# Side-chain substitutions in a minibinder directed at Porphyromonas RimP

The surface covered by the binder consisted mainly of a loop near the middle of the target sequence and a pair of aromatic residues near its C terminus. The target was ribosome maturation factor RimP from Porphyromonas, and the binder was an 86-residue miniprotein. All structures and outcomes described here were computed predictions, not laboratory measurements.

Target sequence: MSLDTAIIEKYIQELLSPEEFIVKITLSPSNDIDVIIDSEKGITIERCVTLSKEFEKSFNRDETDFSLQIGSACLTSPFSHPRQYQKHIGKPVRVITKEGVRFDGVLKSYNENSFCVVCSELVKSPDGRHRKRHYQDVEHIFRYEEIKSTTYRFD

Starting binder sequence: GFPKLERIAKEIIKELNGKNENIENLLEFLLKGAKKGNVKNMELIKKDLKKQKVSVMRDKKVLKLLDKLLKVIEKEIKEVERRQSQ

In silico complex, binder last:
Amino acid sequence: MSLDTAIIEKYIQELLSPEEFIVKITLSPSNDIDVIIDSEKGITIERCVTLSKEFEKSFNRDETDFSLQIGSACLTSPFSHPRQYQKHIGKPVRVITKEGVRFDGVLKSYNENSFCVVCSELVKSPDGRHRKRHYQDVEHIFRYEEIKSTTYRFD
Amino acid sequence: GFPKLERIAKEIIKELNGKNENIENLLEFLLKGAKKGNVKNMELIKKDLKKQKVSVMRDKKVLKLLDKLLKVIEKEIKEVERRQSQ
């Protein structure tokens, strides 16, 4: 049986619990398999090791030589799955749109199609005065297809 | 600031030399925070570095340096907390 990402996805998916999901699968021409798993509650290194052992049982290495790494999504990686937003509700995020516009705010909510970020934005003075700075929370709703990246924001 | 922490982090980045983007990015944020004295981000980065150890299990030198760094991060967090309680 030759490796491809669809076959790898099928085997991994059968091993996952309902809270777990595949973030990314990469297969190199030399059969280096890299799988990123995440869950809404977070995933442990011990779980990644268990998954690796179970996947190894599914494949006959005599027919196909491969290397395997199963890990968790990194804190600094852009979100690539709507379910990754769950852990970040109430957390600082940075959104960069496909037009290159940056929004720094707090993730309020998400669903399968969109998410909402609350940004603190400077209120323009109606009388033109600049002695006071007033900030107002503004909700921004983004569809995932509008977004280049969403990342956790340090600071 | 945090000279021991920064030195070890820079050594790991040099050793990885672009081969592990996740760990290298975490360490760059660690260095940025260390220059500002920001302990809050150090705890988050420490936790995620522990999870990313799976990606360097076969690199004994990097793993040793990473374990050393994790101990230093924890020590520095405790020292800052001790000073703030005085």

At the start, binder helix 2 placed Asn22, Asn25 and Leu26 along the target loop from Cys74 to Ser77, with Phe29 between target Thr76 and Phe154. From binder helix 3, Asn41, Leu44 and Ile45 met the target's aromatic pair, Tyr152 and Phe154, while binder Asp48 and Gln52 hydrogen-bonded to the target backbone. Each round tested one mutation on the working design, meaning the best sequence up to that point, and was judged against it.

## The aromatic pair and the central loop

Round 1 introduced L44P in helix 3, and the variant was predicted to bind about as tightly as the working design. Binder Leu44 had rested against target Tyr152, whereas proline only grazed Tyr152 and Leu75. Proline also tends to strain helices, so its tolerance suggested that the leucine contact contributed little. Leucine was retained.

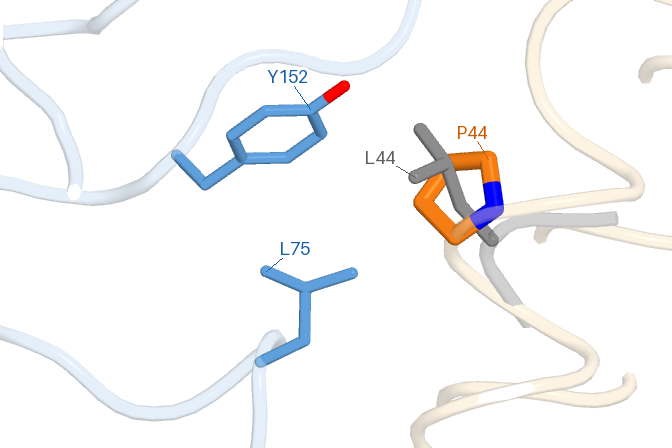
Binder mutation L44P is shown with the old side chain in gray, the new one in orange, and target Leu75 and Tyr152 in blue. These views use one predicted model apiece and draw its polar contacts as dashes; a bond that most other predictions lack is treated as absent in the text.

In round 2, L26Y in helix 2 gave a design predicted to bind much more weakly. Binder Leu26 had lain against target Cys74 and Thr76, but the tyrosine variant could not be placed reliably on the target. A long, rigid ring may not have fitted the space that leucine filled, and the mutation was discarded.

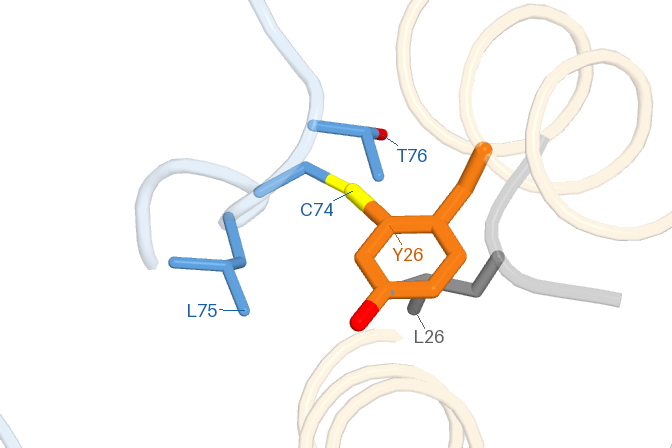
Binder mutation L26Y is shown beside target Cys74, Leu75 and Thr76.

Round 3 tested I45D in helix 3, and predicted binding was far weaker. Binder Ile45 had made a hydrophobic contact with target Phe154, and with aspartate no dependable binding mode emerged. Burying a carboxylate against a phenyl ring would probably cost hydration without supplying a polar partner. Isoleucine stayed.

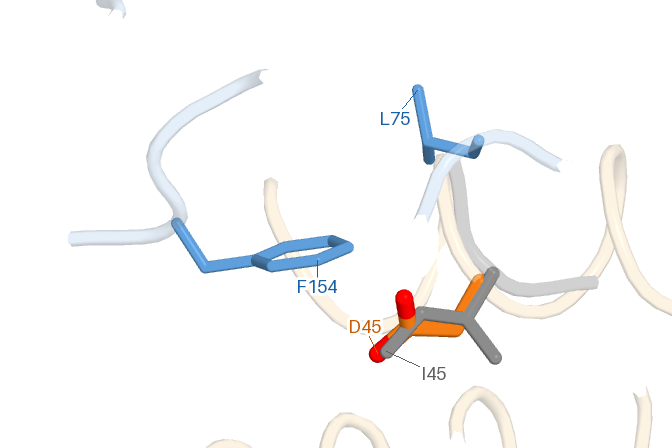
Binder mutation I45D is shown near target Leu75 and Phe154, with the variant superimposed on the earlier design's pose.

With E21Q in helix 2, the round 4 design was predicted to bind more tightly. Neither the glutamate nor the glutamine made a persistent contact with the target. The mutation removed a negative charge next to binder Asn22, but the contacts did not explain the gain. Gln21 entered the working design.

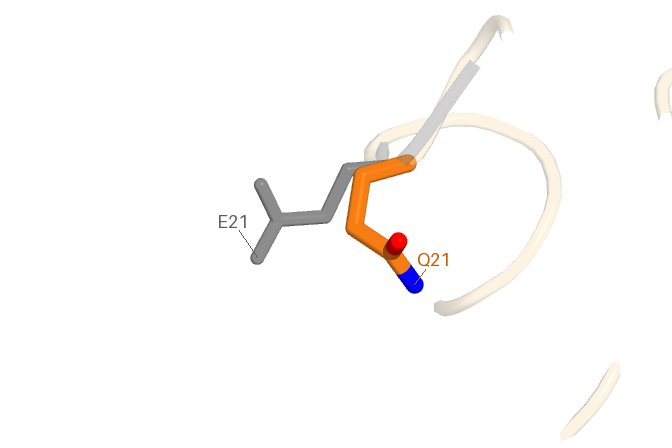
Binder mutation E21Q is shown with no target residue near enough to be drawn.

Round 5 made L44F, which was predicted to bind much more weakly. Binder Leu44 had touched target Tyr152, whereas the placement of the phenylalanine variant was uncertain. Since the smaller proline had been tolerated, added bulk seemed a likelier cause than loss of the leucine contact. The mutation was dropped.

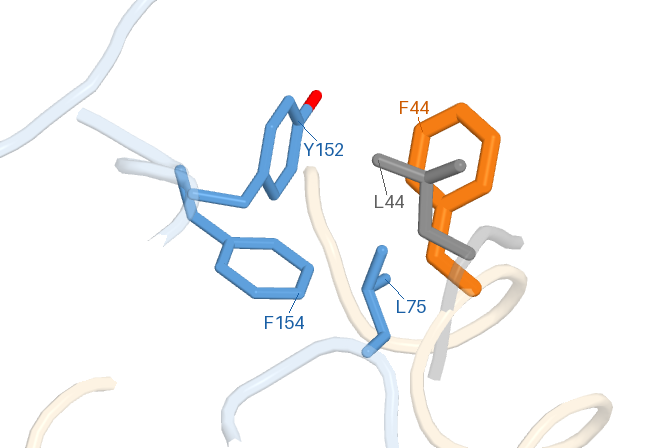
Binder mutation L44F is shown with target Leu75, Tyr152 and Phe154.

The I45F variant of round 6 was predicted to bind far more weakly and was set aside. The fit of binder Ile45 against target Phe154 gave way to a poorly defined complex. Phenylalanine preserved the nonpolar character that aspartate had removed, so this site apparently depended on size and shape as well as hydrophobicity.

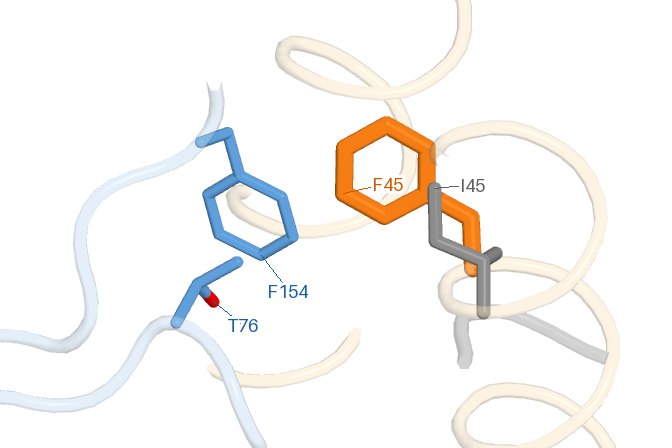
Binder mutation I45F is shown with target Thr76 and Phe154.

## The central loop and its neighboring surface

Round 7 examined L26Q, and the binder was predicted to bind much more weakly. No reliable arrangement replaced the packing of binder Leu26 against target Cys74 and Thr76. Glutamine is near leucine in size but ends in a polar amide. Together with the tyrosine result, this pointed to a need for a medium-sized, nonpolar side chain, and leucine was kept.

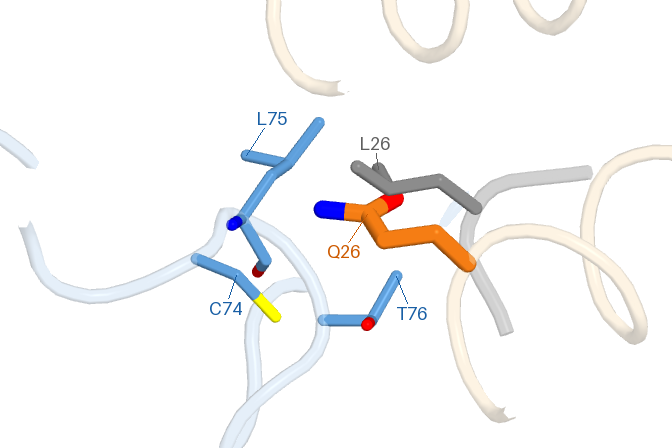
Binder mutation L26Q is shown alongside target Cys74, Leu75 and Thr76.

In round 8, K51W in helix 3 sharply weakened predicted binding. Binder Lys51 had only brushed target Ile43, Ile45 and Ser72, and the tryptophan variant had no well-supported position on the target. A flexible lysine can turn toward solvent, whereas a bulky indole may have lacked room despite the nearby hydrophobic residues. Lysine remained.

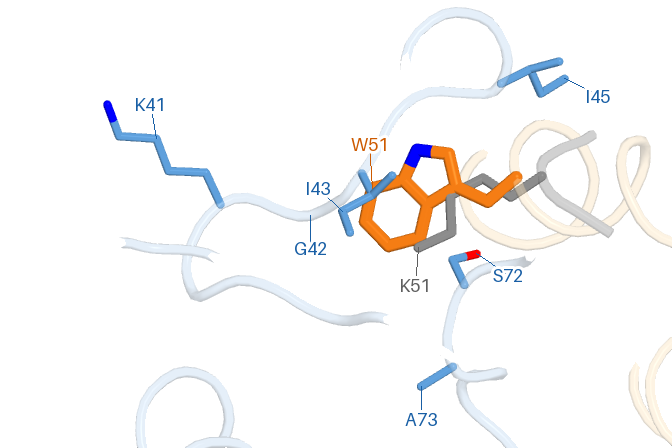
Binder mutation K51W is shown with target residues including Ile43, Ile45 and Ser72.

Round 9 placed N22T in helix 2, yielding a design predicted to bind far more weakly. Binder Asn22 had contacted target Cys74 and hydrogen-bonded to Ser77, but with threonine the binding mode became uncertain. Threonine has a shorter polar reach and branches close to the backbone, so it may have been unable to reproduce that geometry. It was not adopted.

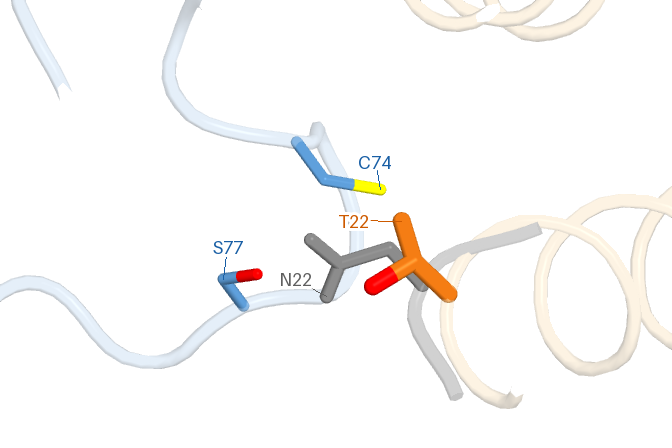
Binder mutation N22T is shown next to target Cys74 and Ser77.

After D48E in helix 3, the round 10 design was predicted to bind more tightly. Like the aspartate, binder Glu48 lay against target Cys74 and Leu75 and hydrogen-bonded to the Leu75 backbone. The new contacts arose elsewhere: binder Lys51 settled against target Ile45, and binder Arg58 met target Gln69 and hydrogen-bonded to Ser67. The extra methylene may have preserved the backbone bond while letting the binder sit more favorably. Glu48 was carried forward with Gln21.

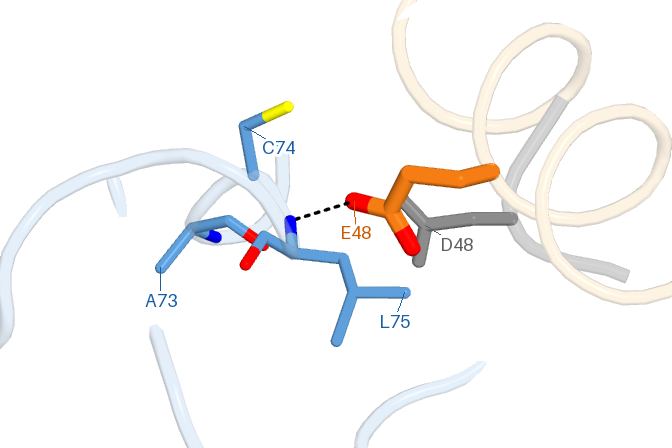
Binder mutation D48E is shown with target Ala73, Cys74 and Leu75.

Round 11 tried F29Y in helix 2, leaving predicted binding essentially unchanged. Both rings rested against target Thr76 and Phe154, and the added hydroxyl gained no hydrogen bond to the target. The shared ring appeared to be the useful feature. The working design kept Phe29.

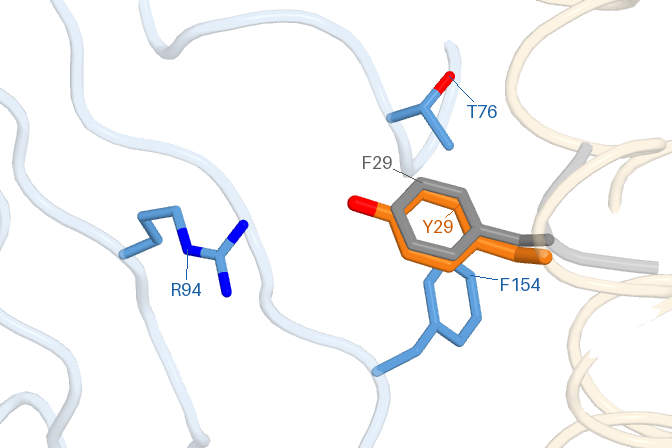
Binder mutation F29Y is shown among target Thr76, Arg94 and Phe154.

## The target strands facing the binder loop

In round 12, R58M in the loop after helix 3 produced a variant predicted to bind much more weakly. Binder Arg58 had formed salt bridges with target Asp32 and Asp34, hydrogen-bonded to Ser67 and lain against Asp32 and Gln69. Methionine made no lasting contact with this polar, acidic patch, although binder Leu44 gained one with target Leu75. Arginine was retained.

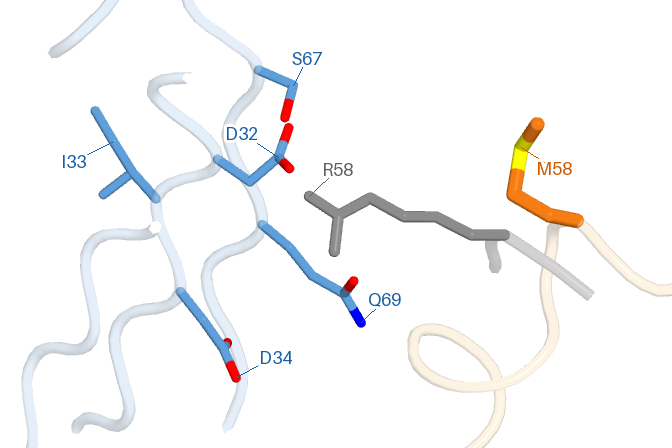
Binder mutation R58M is shown with target Asp32, Asp34, Ser67 and Gln69.

Round 13 substituted R58Q, and this design was predicted to bind about as tightly as the working design, which stayed as it was. Glutamine also gave up all of the arginine's steady contacts, so lost salt bridges alone could not account for the methionine result. A polar residue may suit this environment better than a hydrophobic one, but the contacts did not settle the matter.

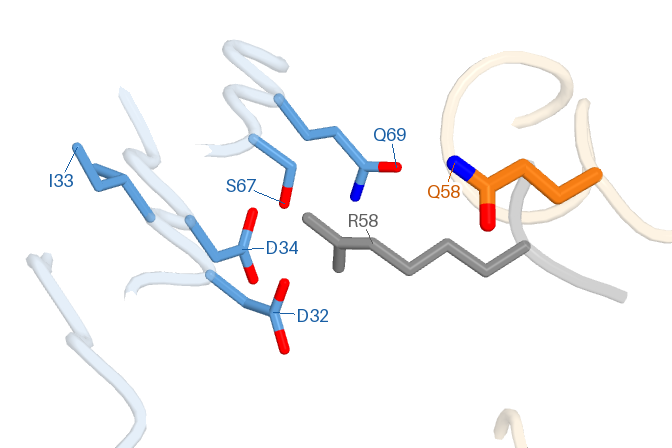
Binder mutation R58Q is shown with target Asp32, Asp34, Ser67 and Gln69.

## The target C terminus and the adjoining loop

The N41D mutation in helix 3, tested in round 14, was predicted to make the design bind more tightly. Binder Asp41 kept the asparagine's contact with target Phe154 and added a hydrogen bond to the backbone of target Asp155, as did binder Lys36. These bonds may have outweighed the repulsion expected between the two nearby aspartates. Asp41 joined the working design.

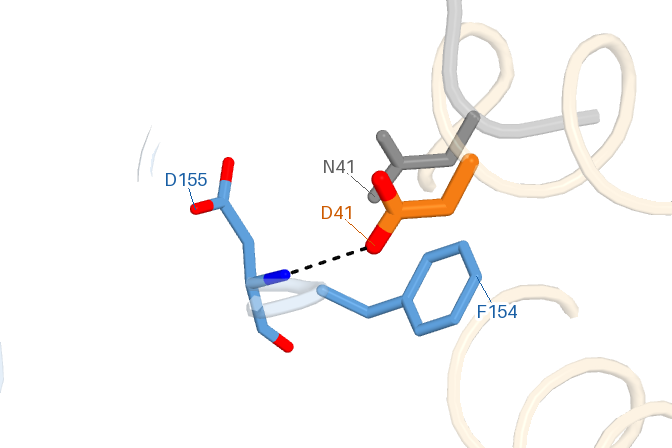
Binder mutation N41D is shown beside target Phe154 and Asp155.

Round 15 introduced I45W, and the variant was predicted to bind far more weakly. Where binder Ile45 had fitted against target Phe154, tryptophan left no trustworthy model of the complex. As with phenylalanine, an aromatic side chain was probably too large for the site. Isoleucine was again kept.

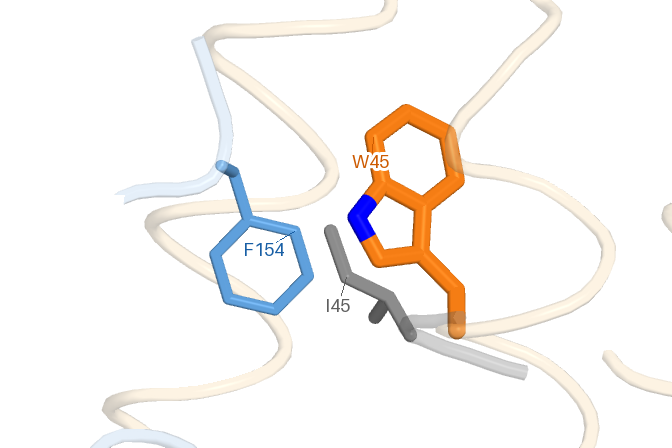
Binder mutation I45W is shown with target Phe154.

In round 16, the charge reversal D41K gave a design predicted to bind more weakly. Binder Lys41 still touched target Phe154 and formed a salt bridge with Asp155, but the hydrogen bonds from binder positions 41 and 36 to the Asp155 backbone were lost. Those bonds, also absent with asparagine, seemed to matter more than complementary charge. Asp41 stayed.

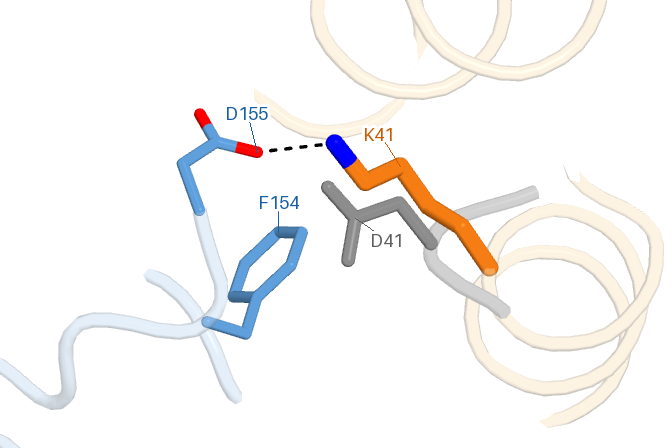
Binder mutation D41K is shown beside target Phe154 and Asp155.

With F29G in round 17, the binder was predicted to bind more weakly. Binder Phe29 had spanned target Thr76 and Phe154, whereas glycine maintained no contact with the target. Given that tyrosine had been tolerated, loss of the ring was a plausible cause, perhaps compounded by glycine's low helix propensity. The mutation was rejected.

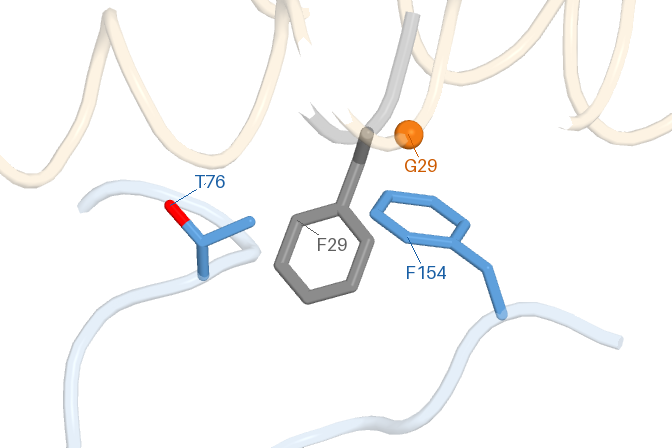
Binder mutation F29G is shown with target Thr76 and Phe154.

Round 18 tested E48F, which was predicted to bind much more weakly. Binder Glu48 had contacted target Cys74 and Leu75 and hydrogen-bonded to the Leu75 backbone, but the variant could not be positioned with any certainty. Phenylalanine cannot make the bond that both acidic residues had made, and its ring may also have crowded the loop. Glutamate was retained.

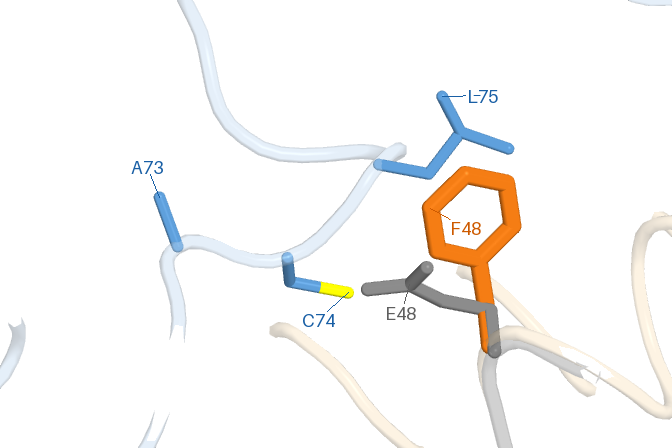
Binder mutation E48F is shown near target Ala73, Cys74 and Leu75, with the variant superimposed on the earlier design's pose.

## The interface as a whole

The best design carried E21Q, N41D and D48E. It was predicted to bind much more tightly than the starting design, and its interface was modelled with confidence.

Final binder sequence: GFPKLERIAKEIIKELNGKNQNIENLLEFLLKGAKKGNVKDMELIKKELKKQKVSVMRDKKVLKLLDKLLKVIEKEIKEVERRQSQ

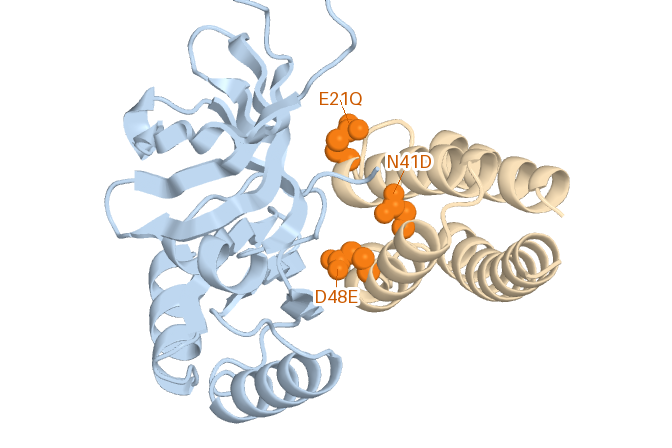
The whole final complex is shown with the target in pale blue, the binder in pale orange and the side chains that differ from the start as orange spheres.

The predictions favored a closely fitted nonpolar center, with binder Leu26 against target Cys74 and Thr76, binder Ile45 against target Phe154, and phenylalanine or tyrosine at binder position 29 spanning target Thr76 and Phe154. Around it, they favored hydrogen-bonding side chains of suitable reach: binder Asn22 for target Ser77, glutamate over aspartate at position 48 for the target Leu75 backbone, and aspartate at position 41, accompanied by binder Lys36, for the target Asp155 backbone. Arginine and glutamine served about equally at binder position 58, and glutamine was preferred to glutamate at position 21 without any steady contact.

The predictions disfavored new aromatic side chains at binder positions 26, 44, 45, 48 and 51, and the polar replacements tried at 26 and 45. They also argued against threonine at 22, glycine at 29, methionine at 58 and lysine at 41, even though that lysine supplied a salt bridge.